Substitutions in a minibinder against dynein light chain Tctex-type 1

The starting design was a 70-residue minibinder that laid two strands and a helix against its target, dynein light chain Tctex-type 1. All structures and binding outcomes here were predicted by computation, and none came from an assay.

Target sequence: MHRHRRLVPTRSTLKLTHKPANQNQCHNRSNQPPASGSAREMDDEENQFIVDDVTKIVKDTIEGLLTGNVYQQEKVNQWSASVSEQCLSALSKLKKNFKYVVTCSIMQKTGAGLHTASSCYWDSATDGTCTVRWENKTMYCVVTVFGLAI

Starting binder: GGQVINLYVRAVALDDDDPKAVFELNQEYEIDDDDDDDDDDDDEIEAELQAAIKEQVAAAKDFLKKLKKN

Backbone model:
């Protein structure tokens, strides 16, 4: 018998979608210095992770998708995917040179005022993180955005 | 079982505003709280959830970093 019964992973679905991209282009394209130079210049100062901008995007996205809905376990995957996808789409419009990771956690309220998901603060040691907590009468949603300058 | 937590992680690499690569991971967890109404182990559950999130985010970051070398 074991230390304790905790989070039990029950179902996992991983999807990797990528266009390996013309890996057989007829010729290895030469670097175009102007494009590379311009992108690198912008990365130094104007490529900052602005928490207020990200927070607003995330909050608006969650509210647009989840407000008015009641927790339904069979829709949670769809909701999580839609929130994350729309967050990433809106983040791309900030025209920053970041790659973003978005996490979205949805959990049914159990009737307690404080709940584990609502009290968690998802952070990492990397700069450029933003966590938004949202709730309605039936569920919690916590979204964290990580901005990677890579 | 018990209460379910859905954790979804999505990462997108964009080149010129077009998605070039997408990482999606959906993980469901069950919290076994049926017989555990004694001491709440909420701090331990939260720590396990946070560790799981960090692991999945690390996988997404690694996915994105591998694209950088292309």
């Amino acid at each position: 018998m074991h230390r304790h019964r905790r989070l039990v992973p029950t179902r996992s679905t991983l999807k990797l979608t990528h266009k390996p991209a013309n890996q057989n282009q007829c010729h290895n394209r030469s670097n175009q210095p102007p494009a590379s130079g311009s992108a690198r210049e912008m990365d130094d100062e104007e490529n900052q992770f602005i928490v207020d901008d990200v927070t607003k995007i995330v909050k608006d996205t969650i509210e647009g998708l989840l407000t008015g809905n009641v927790y339904q376990q069979e829709k949670v995957n769809q909701w999580s995917a839609s929130v994350s996808e729309q967050c990433l789409s809106a983040l791309s419009k900030l025209k920053k040179n970041f790659k973003y990771v978005v996490t979205c956690s949805i959990m049914q309220k159990t009737g307690a005022g404080l709940h584990t998901a609502s009290s968690c603060y998802w952070d990492s040691a990397t700069d450029g993180t933003c966590t938004v907590r949202w709730e309605n009468k039936t569920m919690y949603c916590v979204v964290t955005v990580f901005g990677l300058a890579i | 079982g018990g209460q379910v937590i859905n954790l979804y992680v999505r990462a997108v690499a964009l080149d010129d505003d077009d998605p070039k690569a997408v990482f999606e991971l959906n993980q469901e967890y069950e919290i076994d709280d049926d017989d555990d109404d004694d001491d709440d182990d909420d701090d331990e559950i939260e720590a396990e959830l946070q560790a799981a999130i960090k692991e999945q985010v690390a996988a997404a970051k690694d996915f994105l970093k591998k694209l950088k070398k292309n």

The binder's first strand paired with the target's backbone from Val102 to Ile106, while its second ran along target Val8 to Lys19. Its helix covered hydrophobic target residues including Leu7, Val101, Trp122, Phe146 and Leu148. Each candidate carried substitutions in the parent, meaning the best binder up to that point.

1. Valine 9 to arginine, phenylalanine 23 to methionine, asparagine 26 to glutamine and lysine 54 to phenylalanine ranked far lower than the starting design. No reliable pose emerged. In the parent, Val9 had rested on target Thr103, and Phe23 on target Leu14 and Leu16. A long, charged arginine may have fitted the valine's site poorly, but its effect was not isolated.

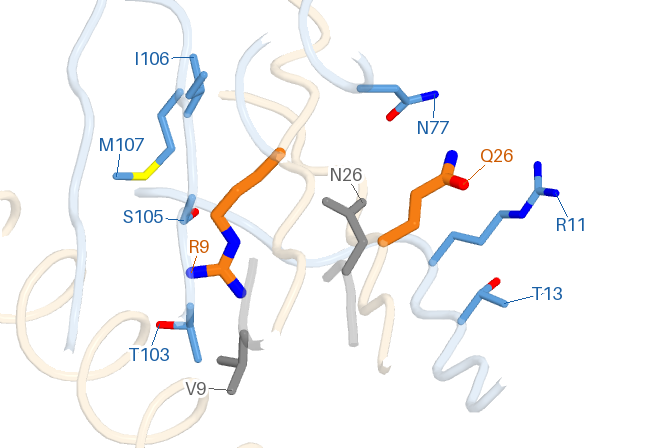
Asparagine 26 to glutamine and valine 9 to arginine near target Thr13, Asn77 and Thr103, with old side chains gray, new ones orange and target residues blue. The close-ups each come from a single predicted structure, whose polar contacts are dashed; a bond that most other predictions lack is treated as absent in the text.

2. With leucine 14 to threonine, valine 22 to glutamate, aspartate 35 to threonine and lysine 68 to arginine, computed binding went down. Binder Glu22 kept the backbone hydrogen bond to target Thr17, and Thr14 gained a bond to the backbone of target Phe98. However, Arg68 traded packing on target Ile150 for a hydrogen bond, and binder Asp17 lost its salt bridge to target Lys95. These losses may have outweighed the gains.

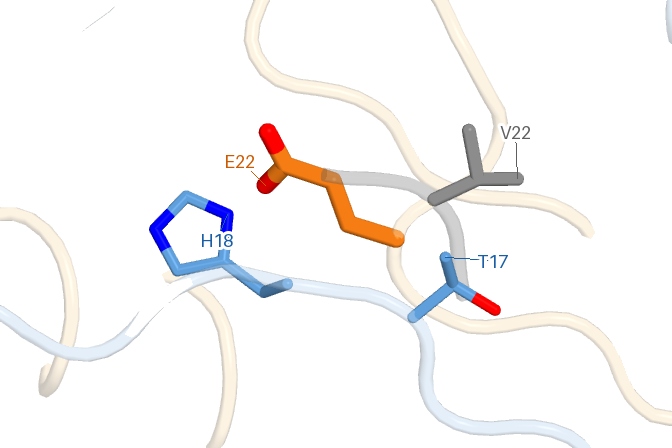
Valine 22 to glutamate beside target Thr17 and His18.

3. Valine 12 to phenylalanine, glutamate 44 to aspartate, isoleucine 53 to leucine and valine 57 to alanine made a much poorer predicted binder. The new ring reached beyond target Leu88 to Ser92 and Tyr100, but binder position 53 lost target Trp122 and position 57 lost target Val101. Thinner hydrophobic packing under the helix was a plausible cause.

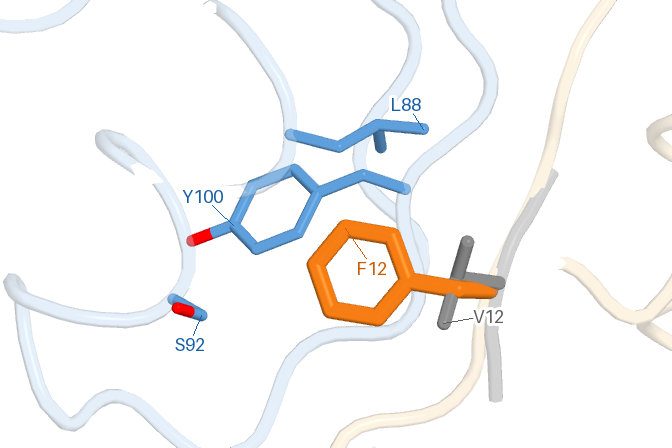
Valine 12 to phenylalanine with target Leu88, Ser92 and Tyr100.

4. Alanine 11 to valine, alanine 21 to valine, tyrosine 29 to phenylalanine and isoleucine 45 to valine were strongly disfavored by the calculation. The complex could not be modelled with confidence. The parent's alanines had sat against target Val101 and His18, where branched side chains might have been crowded, though no new contacts were available to check this.

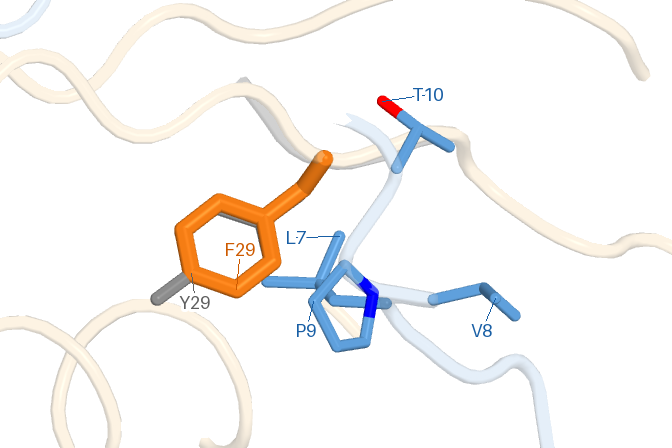
Tyrosine 29 to phenylalanine beside target Leu7, Val8 and Pro9.

5. Glutamine 3 to tyrosine, phenylalanine 23 to glutamine, glutamate 44 to aspartate and isoleucine 45 to tyrosine proved far inferior by the score. The pose was again uncertain. A polar glutamine would presumably cover target Leu14 and Leu16 poorly, and tyrosine may have been too bulky where the isoleucine had met target Arg6 and Leu7.

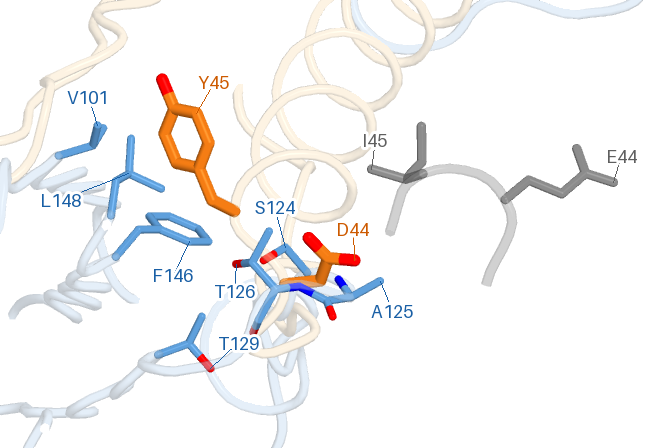
Isoleucine 45 to tyrosine and glutamate 44 to aspartate, overlaid on the parent's pose, with target Val101, Phe146 and Leu148.

6. Asparagine 26 to glycine with glutamate 46 to threonine ranked lower. Binder Gly26 preserved backbone pairing with target Thr13 but lost the hydrogen bond to target Asn77, while Thr46 no longer rested on target Cys120. Glycine's flexibility may also have loosened the strand.

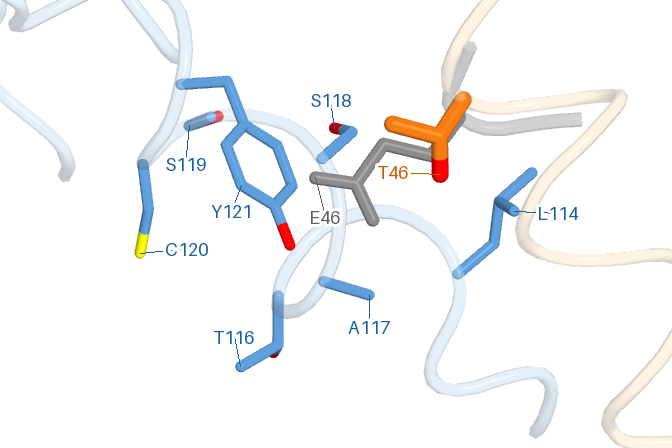
Glutamate 46 to threonine near target Ala117 and Cys120.

7. Leucine 14 to tyrosine and aspartate 41 to glycine sent computed binding up, and this candidate became the parent. Binder Tyr14 settled against target Ser92, which leucine had only grazed, whereas Gly41 merely brushed target Arg5. Binder Gln3 also picked up contacts with target Gly113 and Leu114. The ring's greater reach may have helped, but neither substitution was tested alone.

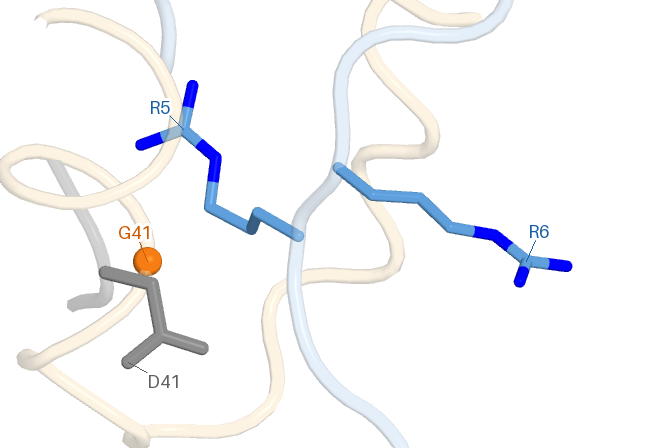
Aspartate 41 to glycine near target Arg5 and Arg6.

8. Valine 4 to isoleucine and glutamate 46 to alanine left computed binding about level, so the parent stayed. Binder Ile4 met target Gln73 and Ala46 met target Ser119, while binder Gln3 lost its recently gained contacts. Either the changes offset each other or these contacts mattered little.

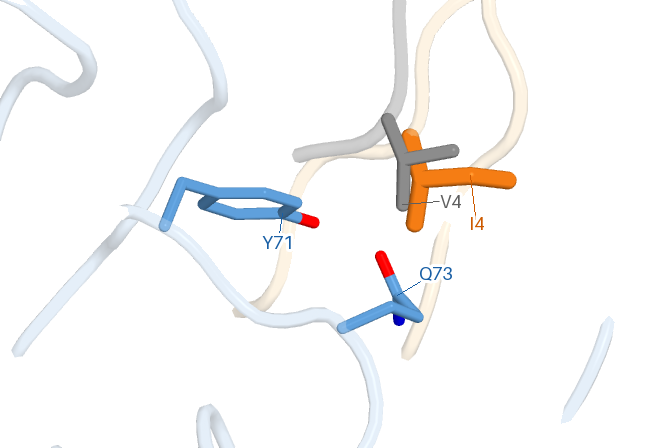
Valine 4 to isoleucine with target Tyr71 and Gln73.

9. Valine 4 to leucine, leucine 7 to isoleucine, glutamate 28 to glutamine and glutamate 48 to leucine gave a poorer predicted binder. Binder Ile7 gained packing against target Met107, and Leu48 against target Arg5 and Arg6. Yet removing the glutamates cost packing on target Arg11 and a hydrogen bond to the backbone of target Leu7. Less negative charge beside this arginine-rich stretch may have hurt.

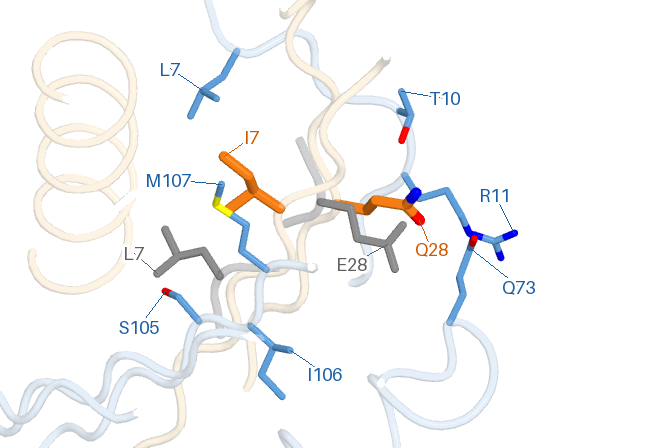
Glutamate 28 to glutamine and leucine 7 to isoleucine with target Thr10, Arg11 and Met107.

10. After lysine 20 to glutamate and glutamine 27 to proline, computed binding went down sharply. Binder position 20 lost its backbone pairing with target Lys19, and position 27 its hydrogen bonds to target Arg11 and Ser12. Proline lacks an amide hydrogen and restricts the backbone, so it may well have distorted the strand.

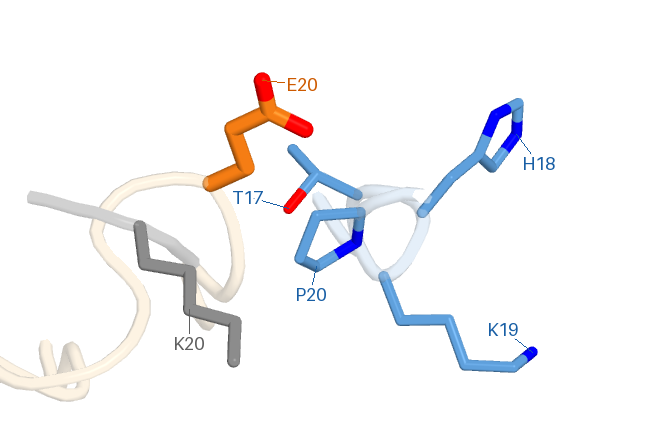
Lysine 20 to glutamate beside target Thr17, His18 and Lys19.

11. Tyrosine 8 to isoleucine, aspartate 18 to glutamate, glutamate 24 to serine and aspartate 34 to tryptophan were favored by the calculation, and all passed into the new parent. Binder Ile8 kept its backbone bond to target Cys104 and now packed against that residue too. It left target Ser84, which accepted a new partner in a hydrogen bond with binder Arg10. Binder Ser24 retained its backbone pairing, while Glu18 and Trp34 made little or no contact. A closer fit around position 8 was one possible explanation.

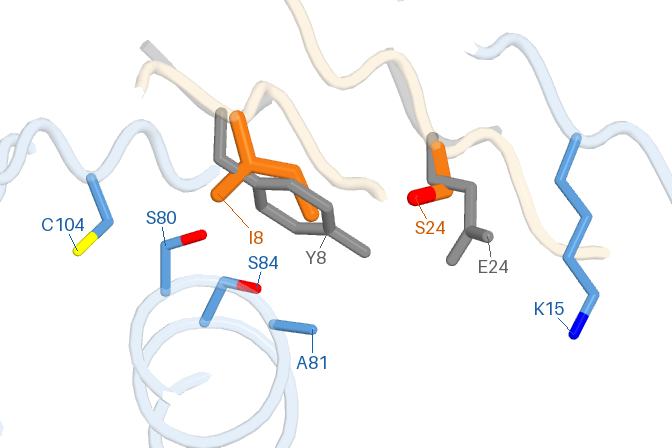
Tyrosine 8 to isoleucine and glutamate 24 to serine with target Lys15, Ser80, Ser84 and Cys104.

12. Tyrosine 14 to glutamine, aspartate 17 to serine, aspartate 35 to lysine and valine 57 to isoleucine ranked far below the new parent. Salt bridges to target Lys95 and Arg3 vanished with the aspartates, and binder Lys35 brought a positive charge close to target Arg6. Gln14 scarcely reached target Ser92, while Ile57 exchanged target Val101 for Thr103. Both charge mismatch and altered packing could have contributed.

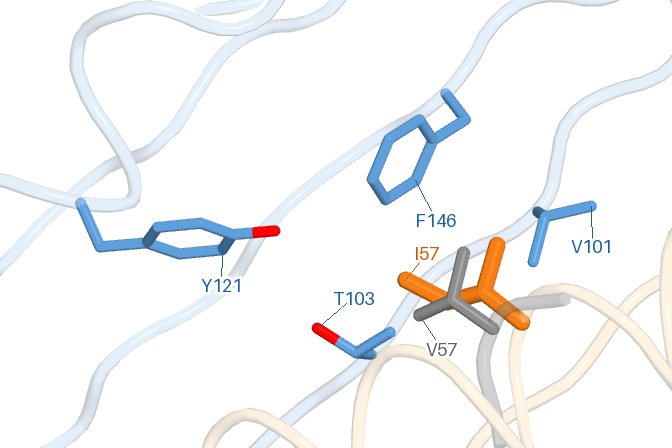
Valine 57 to isoleucine among target Val101, Thr103 and Phe146.

13. Lysine 54 to glutamate plus lysine 61 to aspartate was markedly inferior by the score. Both lysines had lain against target Trp122, and Lys61 had formed a salt bridge with target Asp127. Those contacts disappeared, although Asp61 paired with target Lys99 instead. This patch seemed to suit lysine, whose long hydrocarbon stem can cover a ring while its tip reaches an acid.

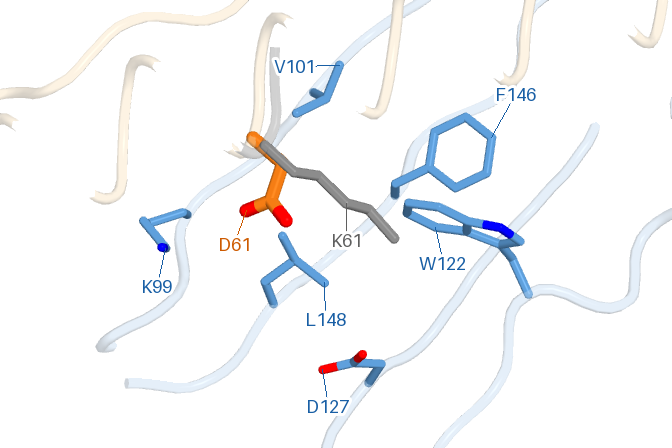
Lysine 61 to aspartate with target Lys99, Trp122, Asp127 and Leu148.

14. Tyrosine 14 to methionine, lysine 20 to isoleucine, tyrosine 29 to phenylalanine and isoleucine 31 to phenylalanine produced a far poorer predicted binder. Met14 lacked tyrosine's hydrogen bond to the backbone of target Ser89. Phe31 moved from target Arg5 to Leu7 and Met107, and binder Asp42 lost its salt bridge to that arginine. Binder positions 20 and 29 kept their contacts, leaving their part unexplained.

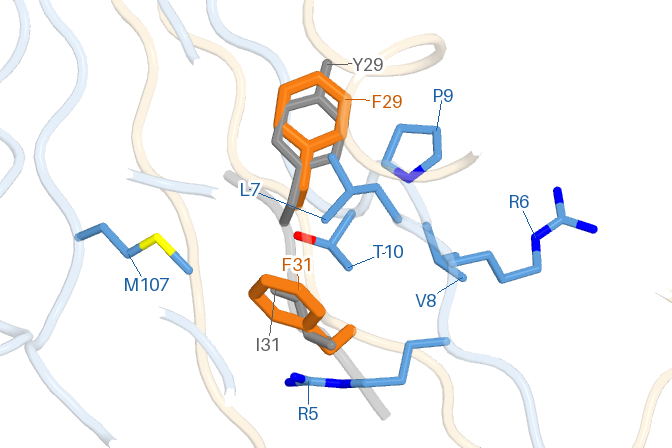
Tyrosine 29 to phenylalanine and isoleucine 31 to phenylalanine near target Arg5, Leu7, Pro9 and Met107.

15. Tryptophan 34 to aspartate with asparagine 70 to glutamine ranked about the same and was not kept. Binder position 34 only skimmed the target with either side chain, and Gln70 added a hydrogen bond to target His18. This suggested that the tryptophan had contributed little to candidate 11.

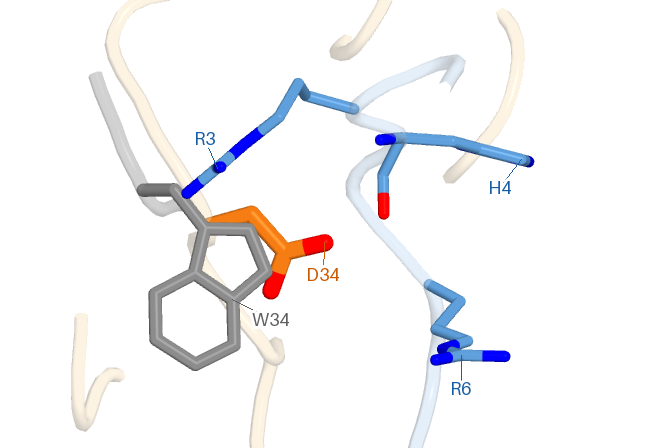
Tryptophan 34 to aspartate near target Arg3, His4 and Arg6.

16. Glutamate 28 to arginine, aspartate 37 to arginine, glycine 41 to alanine and leucine 64 to asparagine were disfavored by the calculation. Binder Arg28 held its strand pairing but stopped packing against target Arg11. Binder Asp32 lost its backbone bond to target Arg6, and Asp42 its salt bridge to target Arg5. Added positive charge probably suited this basic segment poorly.

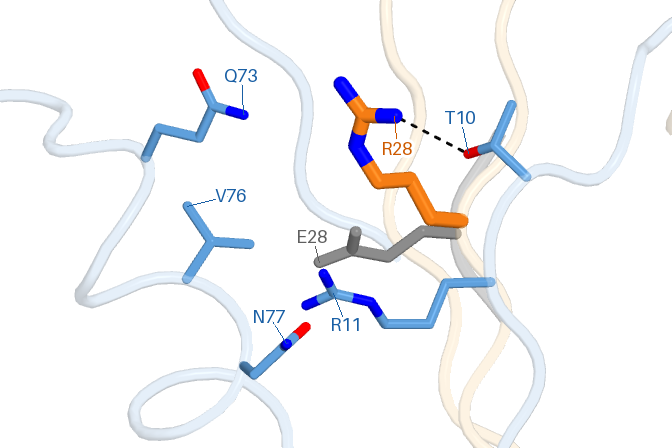
Glutamate 28 to arginine beside target Thr10 and Arg11.

17. With phenylalanine 23 to leucine, glutamate 46 to glutamine, alanine 58 to glutamate and lysine 61 to glycine, computed binding went down steeply. Binder Leu23 still covered target Leu14 and Leu16, but Gly61 gave up packing on target Trp122 and Leu148 and the salt bridge to target Asp127. This echoed candidate 13, although glycine may also have destabilized the helix.

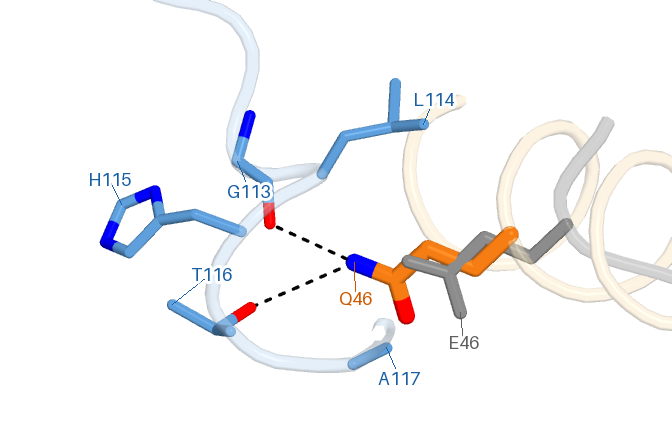
Glutamate 46 to glutamine with target Leu114, His115 and Ala117.

18. Isoleucine 8 to asparagine and glutamate 46 to alanine were roughly equal to the parent by the score and were not adopted. Binder Asn8 kept the backbone pairing and swapped packing on target Cys104 for a hydrogen bond to target Ser84, apparently a workable alternative. Ala46 touched target Thr116 in place of Leu114 and His115. As in candidate 8, the glutamate seemed dispensable.

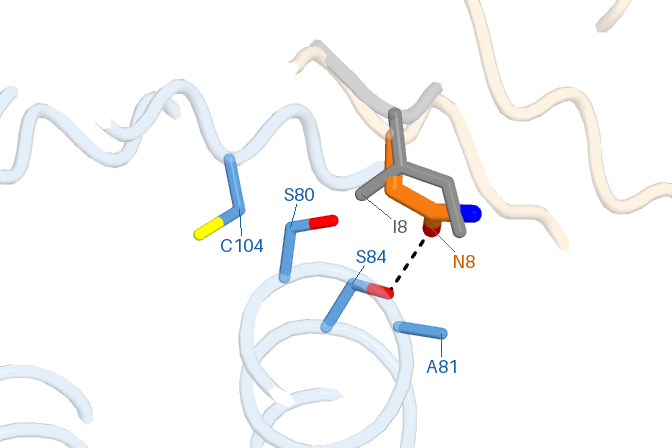
Isoleucine 8 to asparagine with target Ser80, Ala81, Ser84 and Cys104.

Candidate 11 was the best predicted binder overall, with a confidently modelled interface. It carried Tyr14 and Gly41 from candidate 7, along with its own Ile8, Glu18, Ser24 and Trp34.

Final binder: GGQVINLIVRAVAYDDDEPKAVFSLNQEYEIDDWDDDDDDGDDEIEAELQAAIKEQVAAAKDFLKKLKKN

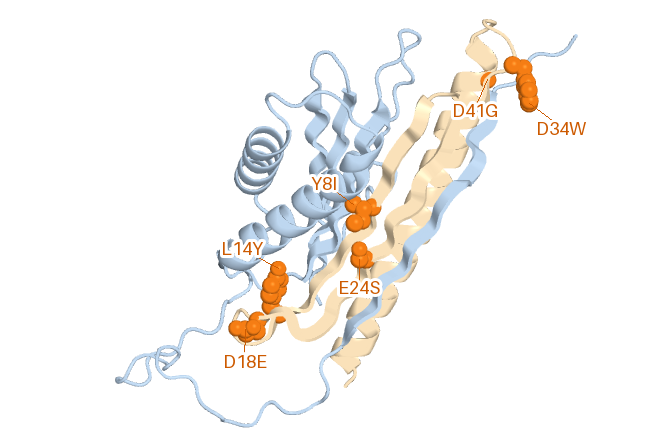
The final complex, with the target pale blue, the binder pale orange and side chains that differ from the start as orange spheres.

The predictions favored a binder that kept both strands paired with the target's backbone. Side-chain preferences were inferences, since substitutions always came in groups. Binder position 8 accepted isoleucine or asparagine, and position 14 did best with tyrosine, which offered both packing and a hydrogen bond. Aromatic Phe23 and Tyr29 and branched Ile45 and Val57 supplied hydrophobic contact, and every candidate that altered one of them ranked far lower. Binder positions 34 and 46 appeared more forgiving.

The calculation also favored acids at binder positions 28, 32, 33, 35 and 42, facing the target's arginine-rich segment, and at 17, facing target Lys95. Lysines at binder positions 54 and 61 suited the patch around target Trp122 and Asp127. The changes to avoid were reversing those charges, putting proline or glycine into the second strand, and thinning the helix's packing against the target.